The target was an ATP/GTP-binding protein from Actinomadura, possibly a single domain of it.

Target sequence: MAAAKSSAELPAPIVHTAPDGKTYVRIRTSLWVDGFRVVKTDPIGGGGQSIQATADPVSVTWNMGESRKRCEDAGSKSGETCNYTYKRSSTGQPSGAYQITATITWNLTWSCDGPACAPTGGDLGAETVTSQPTPLVVSEIQTNTGQ

Starting antibody Fv, numbered sequentially along each chain: VH: QVQLQQSGADLVRPGASVKLSCTASGFAHTLPYHHWVKQRPEQGLEWIGRINYDKNEGKYAPKFQDKATLTADTSSNTAYLQLSSLTSEDTAVYYCGRGSYFASWGQGTTLTVSS VL: DIVMTQSQKLMSTSVGDRVSITCKASQIIDGIIAWYQQKPGQSPKPLIYLANKKYTGVPDRFTGSGSGTDFTLTINNVQSDDLADYFCLQVENDGRTFGAGTKLELK

Predicted complex (target, then binder):
């Protein structure tokens, strides 16, 4: 069968944090992404069969500059399932900010629908897509030292 | 299922360039990524880079930044690995793979660089 | 840069044994790992992805486990057909890193 090429691209995640743009050492920062959704190809049919690939999002790996953290969902503004607490300020970083990325990992499968399908589906492995870097300034908590 | 067919073995002289190919057939890809891997006879596997067919953009391991050029032709579903300024260290089997976790592998292309 | 270490280069075993092949990451990768089998003169064969998911057609005696930095491929009831090199792969944003491999051979 001549392959009908699908050039559908998995969405690049869009990074969100709360607080936005700036946070503090020892303060929990909420993490979440847009783009964490199921993606399907258009079905390809012929001879009583229809074949479709599905990408299911399974995790988001955050590179926070200090370390990496894996979250098992898209996260949310509340930060209940996905958050990070910095240990060090971003003062020593280029431009005074960490450059944060989020990487969605997708599980890929295919299915075949129709009476002639054998097998009816299978594994295609996984794929990842990484966000553009997003700057996040991390400051020290101000102390009451009079300085 | 996607099948990956690589170009045949090649014997080349030091200093030359070579262009290896990898053609996908069977079911259409859902994603436009191909990867390349080098395996030397008594060495491990080394990731060379990946090519995004739709954007014709390569990403490379730092070690291969100045050695390898990745290109693709989406109309023929073919990815290419060009290796330049060949030395004996480039003698290896080269594999193409599909997907970030290499769910499919080509059969490999043996490249021999010898004077 | 993430380094993947397979500390055992060679493991000797007998048919029917249970063997465990380990792969350790230099940083947390939290389940973004795959396992491959390679026999001489052949392409690698994918076994496991996402730390513990088997590809269609992989025998039940192969299992993957682990999280964080420590990952294990376990082969239960080793068969003569399982004698091969085994290596792990991690996936990071700008690169892929293979373990150096573990050769499984008969005693």
């Amino acid at each position: 069968m001549a392959a009908a090429k699908s050039s559908a691209e998995l969405p690049a995640p869009i990074v969100h944090t709360a607080p936005d743009g700036k946070t503090y050492v020892r303060i929990r920062t909420s993490l979440w992404v847009d783009g964490f959704r199921v993606v399907k190809t258009d079905p390809i049919g012929g001879g009583g069969q229809s074949i479709q690939a599905t990408a299911d999002p399974v995790s988001v790996t955050w590179n926070m500059g200090e370390s990496r953290k894996r979250c098992e969902d898209a996260g949310s503004k509340s930060g209940e399932t996905c958050n990070y607490t910095y240990k060090r300020s971003s003062t020593g970083q280029p431009s005074g900010a960490y450059q944060i990325t989020a990487t969605i990992t997708w599980n890929l499968t295919w299915s075949c629908d129709g009476p002639a399908c054998a097998p009816t589906g299978g594994d295609l492995g996984a794929e990842t897509v990484t966000s553009q870097p997003t700057p996040l300034v991390v400051s020290e908590i101000q102390t009451n030292t009079g300085q | 299922q996607v099948q990956l067919q690589q170009s045949g073995a090649d014997l080349v002289r030091p200093g030359a360039s070579v262009k290896l190919s990898c053609t996908a057939s069977g079911f259409a890809h859902t994603l436009p990524y191909h990867h390349w891997v080098k395996q030397r006879p008594e060495q491990g596997l080394e990731w060379i880079g990946r090519i995004n067919y739709d954007k014709n953009e390569g990403k490379y391991a730092p070690k291969f930044q100045d050695k390898a050029t990745l290109t693709a032709d989406t109309s023929s579903n073919t990815a290419y690995l060009q290796l330049s300024s060949l030395t004996s260290e480039d003698t290896a089997v080269y594999y193409c793979g599909r997907g970030s976790y290499f769910a499919s592998w080509g059969q490999g292309t043996t490249l021999t660089v010898s004077s | 840069d993430i380094v993947m270490t397979q500390s055992q280069k060679l493991m000797s075993t007998s048919v029917g044994d249970r063997v465990s092949i380990t792969c350790k990451a230099s940083q947390i990768i939290d389940g973004i790992i795959a396992w491959y089998q390679q026999k001489p003169g052949q392409s690698p064969k994918p076994l496991i992805y996402l730390a513990n998911k088997k590809y269609t057609g992989v025998p039940d005696r192969f299992t993957g486990s682990g999280s964080g930095t420590d990952f294990t491929l376990t082969i239960n009831n080793v068969q003569s057909d399982d004698l091969a090199d085994y290596f792990c792969l991690q996936v990071e944003n700008d690169g892929r890193t293979f373990g150096a491999g573990t050769k499984l051979e008969l005693k």

All the structures and binding outcomes that follow came from computation, and none was measured.

The first variant made the light-chain change L50F, in CDR-L2, and its predicted effect was negative. Leu50 had rested against the target's Asn107 and Ala126, but with phenylalanine the complex could not be modelled reliably. A rigid, bulkier ring may have fitted that spot poorly.

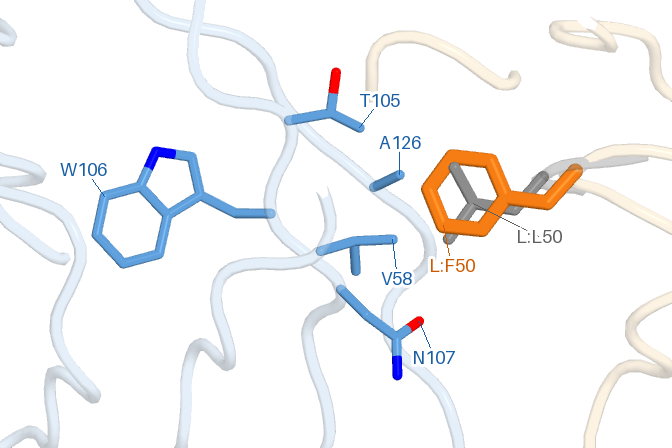
Light-chain L50F near the target's Asn107 and Ala126, with the old side chain gray, the new one orange and target residues blue. The close-ups each come from a single predicted structure, whose polar contacts are dashed; a bond that most other predictions lack is treated as absent in the text.

Next came heavy-chain D54N, in CDR-H2, with light-chain T56P, in CDR-L2, a pair expected to hurt. Asp54 had only grazed the target's Ser7, whereas Thr56 had hydrogen-bonded to the target's Asp123 through both backbone and side chain. Proline has neither an amide hydrogen nor a hydroxyl to offer, making it the likelier cause, although no dependable pose emerged to check.

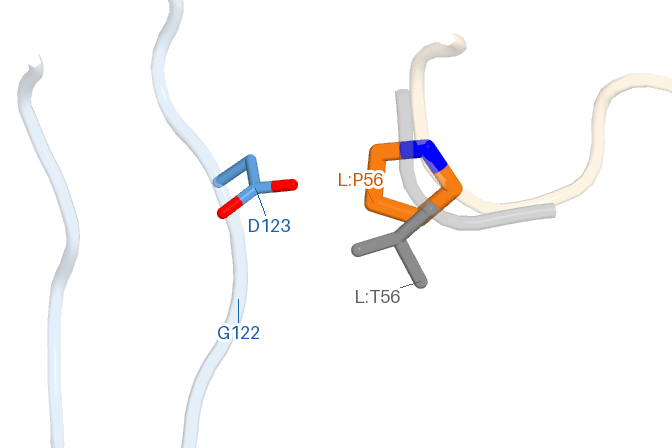
Light-chain T56P beside the target's Gly122 and Asp123.

Light-chain Y55L, also in CDR-L2, was expected to hurt. Tyr55 had lain against the target's Gly125, and with leucine the binding pose became uncertain. Glycine leaves the backbone exposed, and a flat ring may cover such a surface better than a branched side chain.

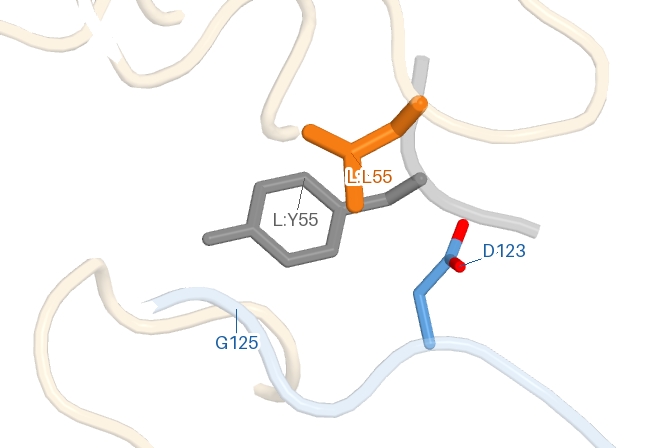
Light-chain Y55L with the target's Asp123 and Gly125.

For heavy-chain S100T, in CDR-H3, together with light-chain G31L, in CDR-L1, the predicted effect was negative. Ser100 had held the target's Glu127 by backbone and side-chain hydrogen bonds, while Gly31 had just brushed the target's Arg70. Both changes added bulk close to the target, so either could have caused crowding, but the variant could not be placed with confidence.

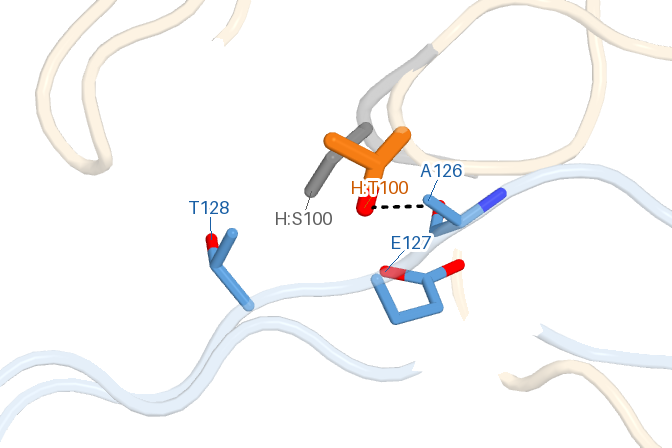
Heavy-chain S100T near the target's Ala126, Glu127 and Thr128.

Heavy-chain T30S and G99R, in CDR-H1 and CDR-H3, were together expected to hurt. Thr30 had packed against the target's Thr41 and Ala53, and Gly99 had sat at the edge of contact with its Ala126 and Glu127. No reliable complex resulted. Serine gave up a methyl group, and arginine may have needed more room than glycine had left.

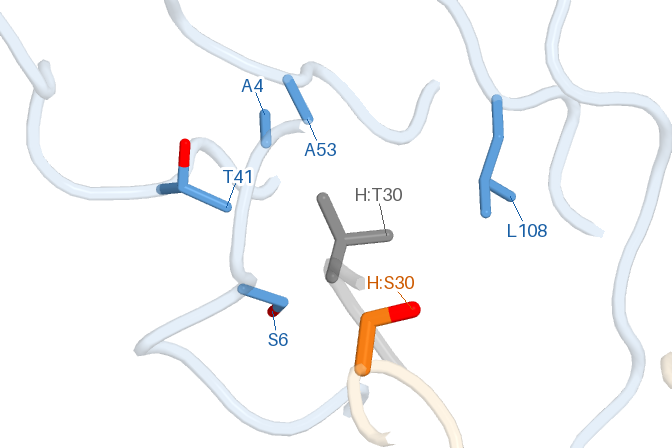
Heavy-chain T30S near the target's Thr41, Ala53 and Leu108.

Light-chain L50D, made on the still unchanged starting design, had a negative predicted effect. Where leucine had met the target's Asn107 and Ala126, aspartate left the pose unresolved. Burying a charge against alanine would be costly, and the similar result with phenylalanine suggested a preference for a medium-sized nonpolar side chain.

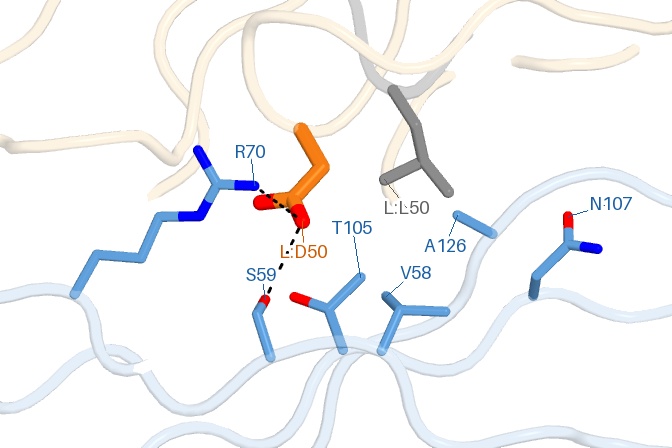
Light-chain L50D with the target's Thr105, Asn107 and Ala126.

Heavy-chain T30L, in CDR-H1, and F102L, in CDR-H3, were expected to help. Leu30 kept threonine's contacts with the target's Thr41 and Ala53 and also reached its Leu108, plausibly covering more hydrophobic surface. Position 102 had no lasting target contact before or after, though it might have influenced loop shape, so the credit could not be divided. Both changes entered the best design so far.

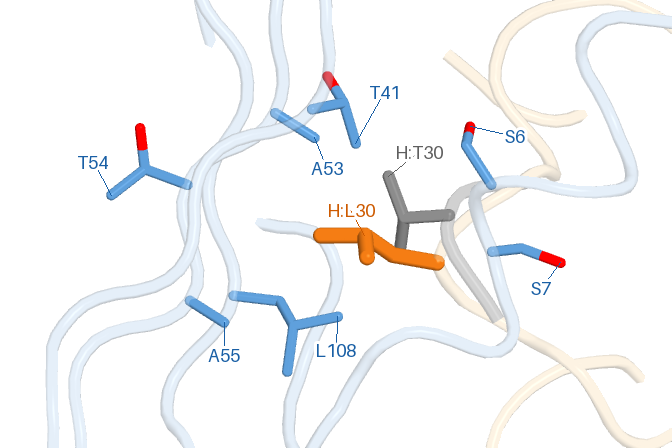
Heavy-chain T30L among the target's Thr41, Ala53 and Leu108.

With heavy-chain L30H and G99K, the predicted effect was strongly negative, and no trustworthy pose remained. Histidine put a polar ring where leucine had packed on the target's Thr41, Ala53 and Leu108. Lysine replaced a glycine that skimmed the target's Glu127. Despite that nearby acid, both variants with a long basic residue at heavy-chain 99 had now fared poorly, perhaps for lack of space, though each also altered position 30.

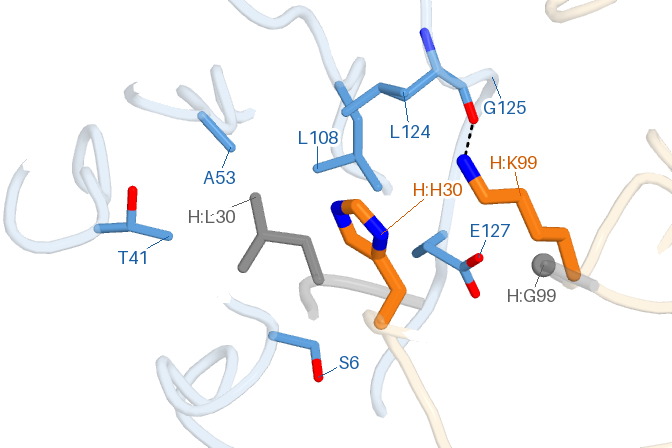
Heavy-chain L30H and G99K with the target's Thr41, Ala53, Leu108 and Glu127.

Heavy-chain F27R, in CDR-H1, combined with light-chain D30S, in CDR-L1, was expected to hurt badly. Phe27 had nestled against the target's Ile51, Trp110 and Leu124, while Asp30 had only lightly touched its Arg68, Lys69 and Arg70. The new pose was uncertain. Putting a charge into that hydrophobic patch seemed the greater problem, although losing an acid beside basic residues could have contributed.

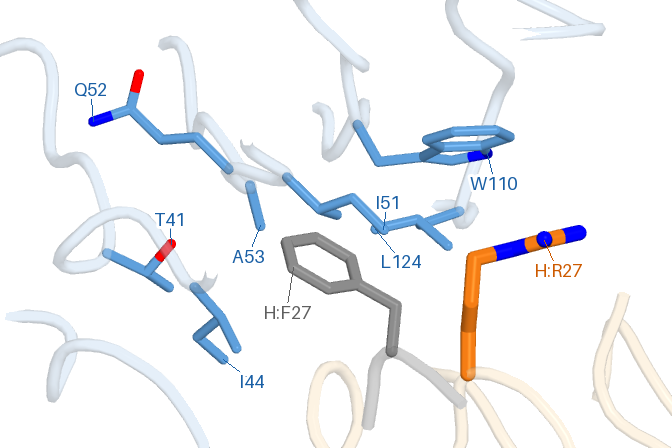
Heavy-chain F27R near the target's Ile51, Trp110 and Leu124.

Light-chain D30Y left predicted binding about the same. Unlike the loosely placed aspartate, tyrosine packed on the target's Arg68 and Arg70, hydrogen-bonded to the Arg68 backbone and used its own backbone to bond with Arg70. However, light-chain Asn93 lost its hydrogen bond to the target's Thr130. Gains and losses may have cancelled, and Asp30 stayed.

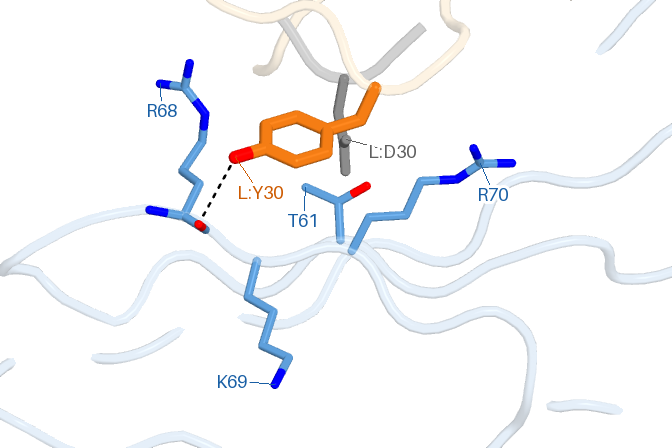
Light-chain D30Y beside the target's Arg68, Lys69 and Arg70.

The predicted effect of heavy-chain F27W with L30N was strongly negative. These CDR-H1 changes disturbed both Phe27, on the target's Ile51, Trp110 and Leu124, and Leu30, on its Thr41, Ala53 and Leu108. Tryptophan may have been too large, or asparagine too polar. With no credible pose, the two explanations could not be separated.

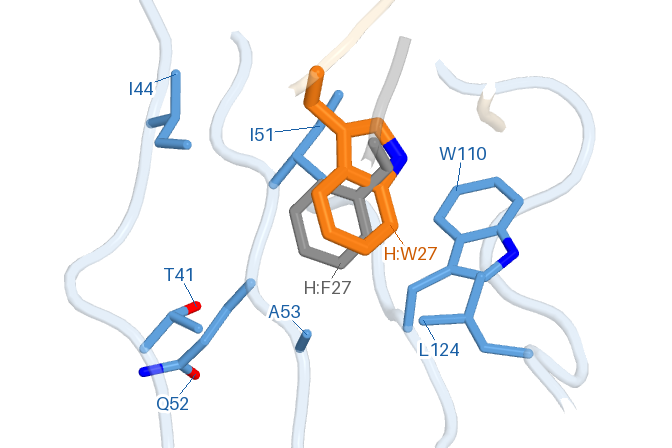
Heavy-chain F27W, with the variant laid onto the earlier design's pose, near the target's Ile51, Trp110 and Leu124.

Heavy-chain Y53T, in CDR-H2, and S100R, in CDR-H3, were expected to hurt. Position 53 made no persistent target contact with either residue. Arg100 kept the backbone hydrogen bond to the target's Glu127 and gained a bond to its Thr128, but it lost serine's side-chain bond to Glu127 and formed no salt bridge in exchange. Light-chain Asn93 also lost its bond to the target's Thr130. A small hydroxyl seemed to suit this spot better than an opposite charge.

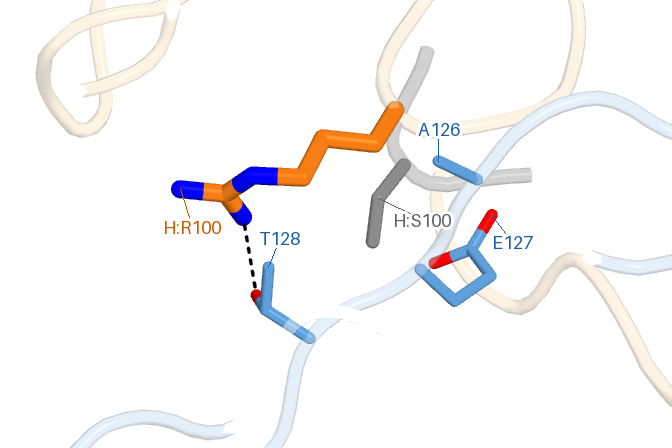
Heavy-chain S100R with the target's Ala126, Glu127 and Thr128.

Heavy-chain Y101S, in CDR-H3, paired with light-chain R96N, in CDR-L3, had a positive predicted effect. Tyr101 had by then scarcely met the target's Ala126, whereas serine packed against it and hydrogen-bonded to its backbone through both main chain and hydroxyl. The smaller residue probably let the loop settle against the target strand. Light-chain 96 had no steady target contact either way, but an indirect contribution remained possible. Both changes were carried forward.

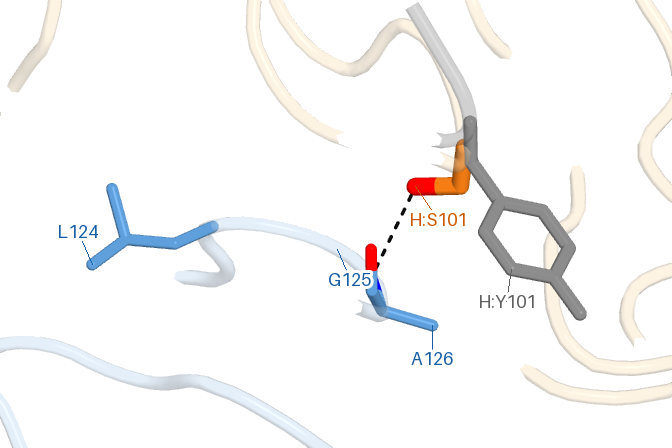
Heavy-chain Y101S near the target's Leu124, Gly125 and Ala126.

Light-chain Y55H was expected to make little difference. Tyrosine had packed on the target's Asp123 and Gly125, while histidine only grazed Asp123. Given the earlier leucine result, a flat ring might have mattered more than those particular contacts, which did not explain the outcome. Tyr55 was retained.

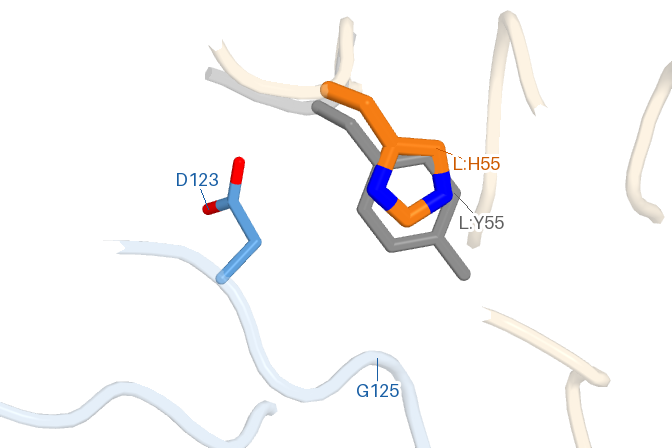
Light-chain Y55H beside the target's Asp123 and Gly125.

For heavy-chain L30W with light-chain T56P, the predicted effect was negative. Tryptophan kept the target's Thr41 and Ala53 but traded its Ala8 and Leu10, which leucine had come to touch, for Val39, Lys40 and Ala55. Proline lost threonine's hydrogen bonds to the target's Asp123. Elsewhere, heavy-chain Leu31 slipped off the target's Leu108. Both variants containing T56P had now fallen short, suggesting that the Asp123 bonds mattered, though the change was never tested alone.

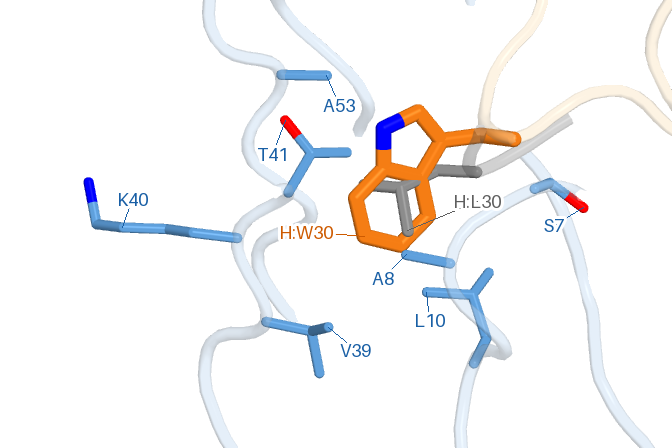
Heavy-chain L30W among the target's Leu10, Val39, Lys40, Thr41 and Ala53.

Heavy-chain Y33H, in CDR-H1, was expected to help. Tyrosine had simply leaned on the target's Glu127, while histidine also hydrogen-bonded to it through backbone and side chain. Heavy-chain Ser100 gained bonds to the target's Thr128 as well, although some packing was lost elsewhere. The shorter ring probably placed a donor within reach of the carboxylate. This single change gave the best design so far.

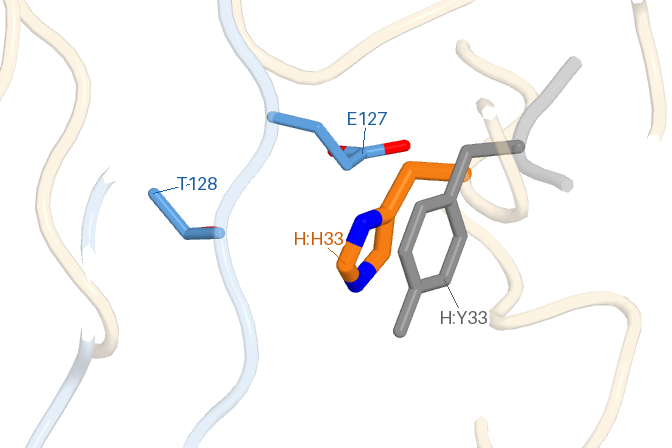
Heavy-chain Y33H with the target's Glu127 and Thr128.

Heavy-chain P32R, in CDR-H1, and light-chain N93E, in CDR-L3, together had a positive predicted effect. Pro32 had only packed on the target's Glu127, whereas arginine bonded to it through the backbone and lay against the target's Val129. Replacing proline frees an amide hydrogen, which may have mattered more than the added charge. Glu93 preserved asparagine's hydrogen bond and packing with the target's Thr130. Neither change was isolated, and both were kept.

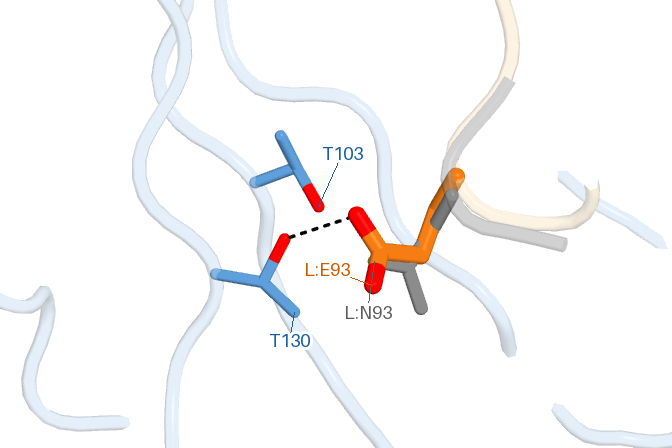
Light-chain N93E near the target's Thr103 and Thr130.

That variant was the best overall, with a confidently modelled interface and predicted binding far better than at the start. It carried heavy-chain T30L, P32R, Y33H, Y101S and F102L, and light-chain N93E and R96N.

Final sequence: VH: QVQLQQSGADLVRPGASVKLSCTASGFAHLLRHHHWVKQRPEQGLEWIGRINYDKNEGKYAPKFQDKATLTADTSSNTAYLQLSSLTSEDTAVYYCGRGSSLASWGQGTTLTVSS VL: DIVMTQSQKLMSTSVGDRVSITCKASQIIDGIIAWYQQKPGQSPKPLIYLANKKYTGVPDRFTGSGSGTDFTLTINNVQSDDLADYFCLQVEEDGNTFGAGTKLELK

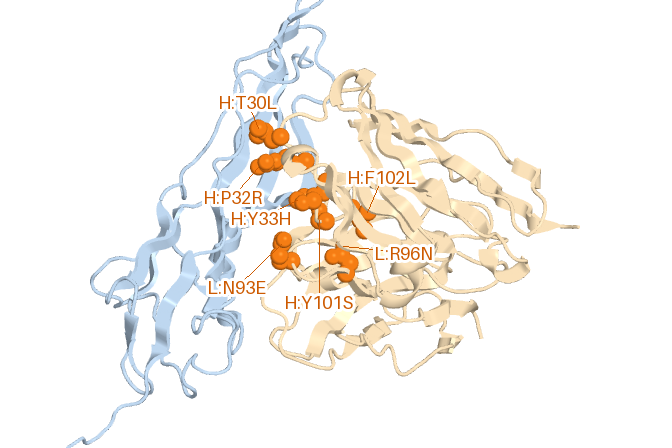
The whole final complex, with the target pale blue, the binder pale orange and side chains that differ from the start as orange spheres.

The predictions favored a binder that met the target's strand from Asp123 to Thr130 with closely fitted hydrogen bonds. Around the target's Ala126, Glu127 and Thr128, that meant serines at heavy-chain 100 and 101, histidine at 33 and an available backbone amide at 32. Light-chain Thr56 supplied donors for the target's Asp123, supported by framework Tyr49, and light-chain 93 needed a polar partner for Thr130, a role asparagine and glutamate both filled.

Alongside those bonds, the predictions favored nonpolar packing of the right size: heavy-chain Phe27 on the target's Ile51, Trp110 and Leu124, heavy-chain Leu30 by its Leu10 and Thr41, and light-chain Leu50 on its Asn107 and Ala126. A flat ring suited light-chain 55, while light-chain 30 accepted aspartate or tyrosine.

The predictions disfavored phenylalanine or aspartate at light-chain 50 and leucine at light-chain 55. With less certainty, because the changes came in pairs, they also argued against proline at light-chain 56, arginine or tryptophan at heavy-chain 27, polar or oversized residues at heavy-chain 30, and long basic side chains at heavy-chain 99 or 100.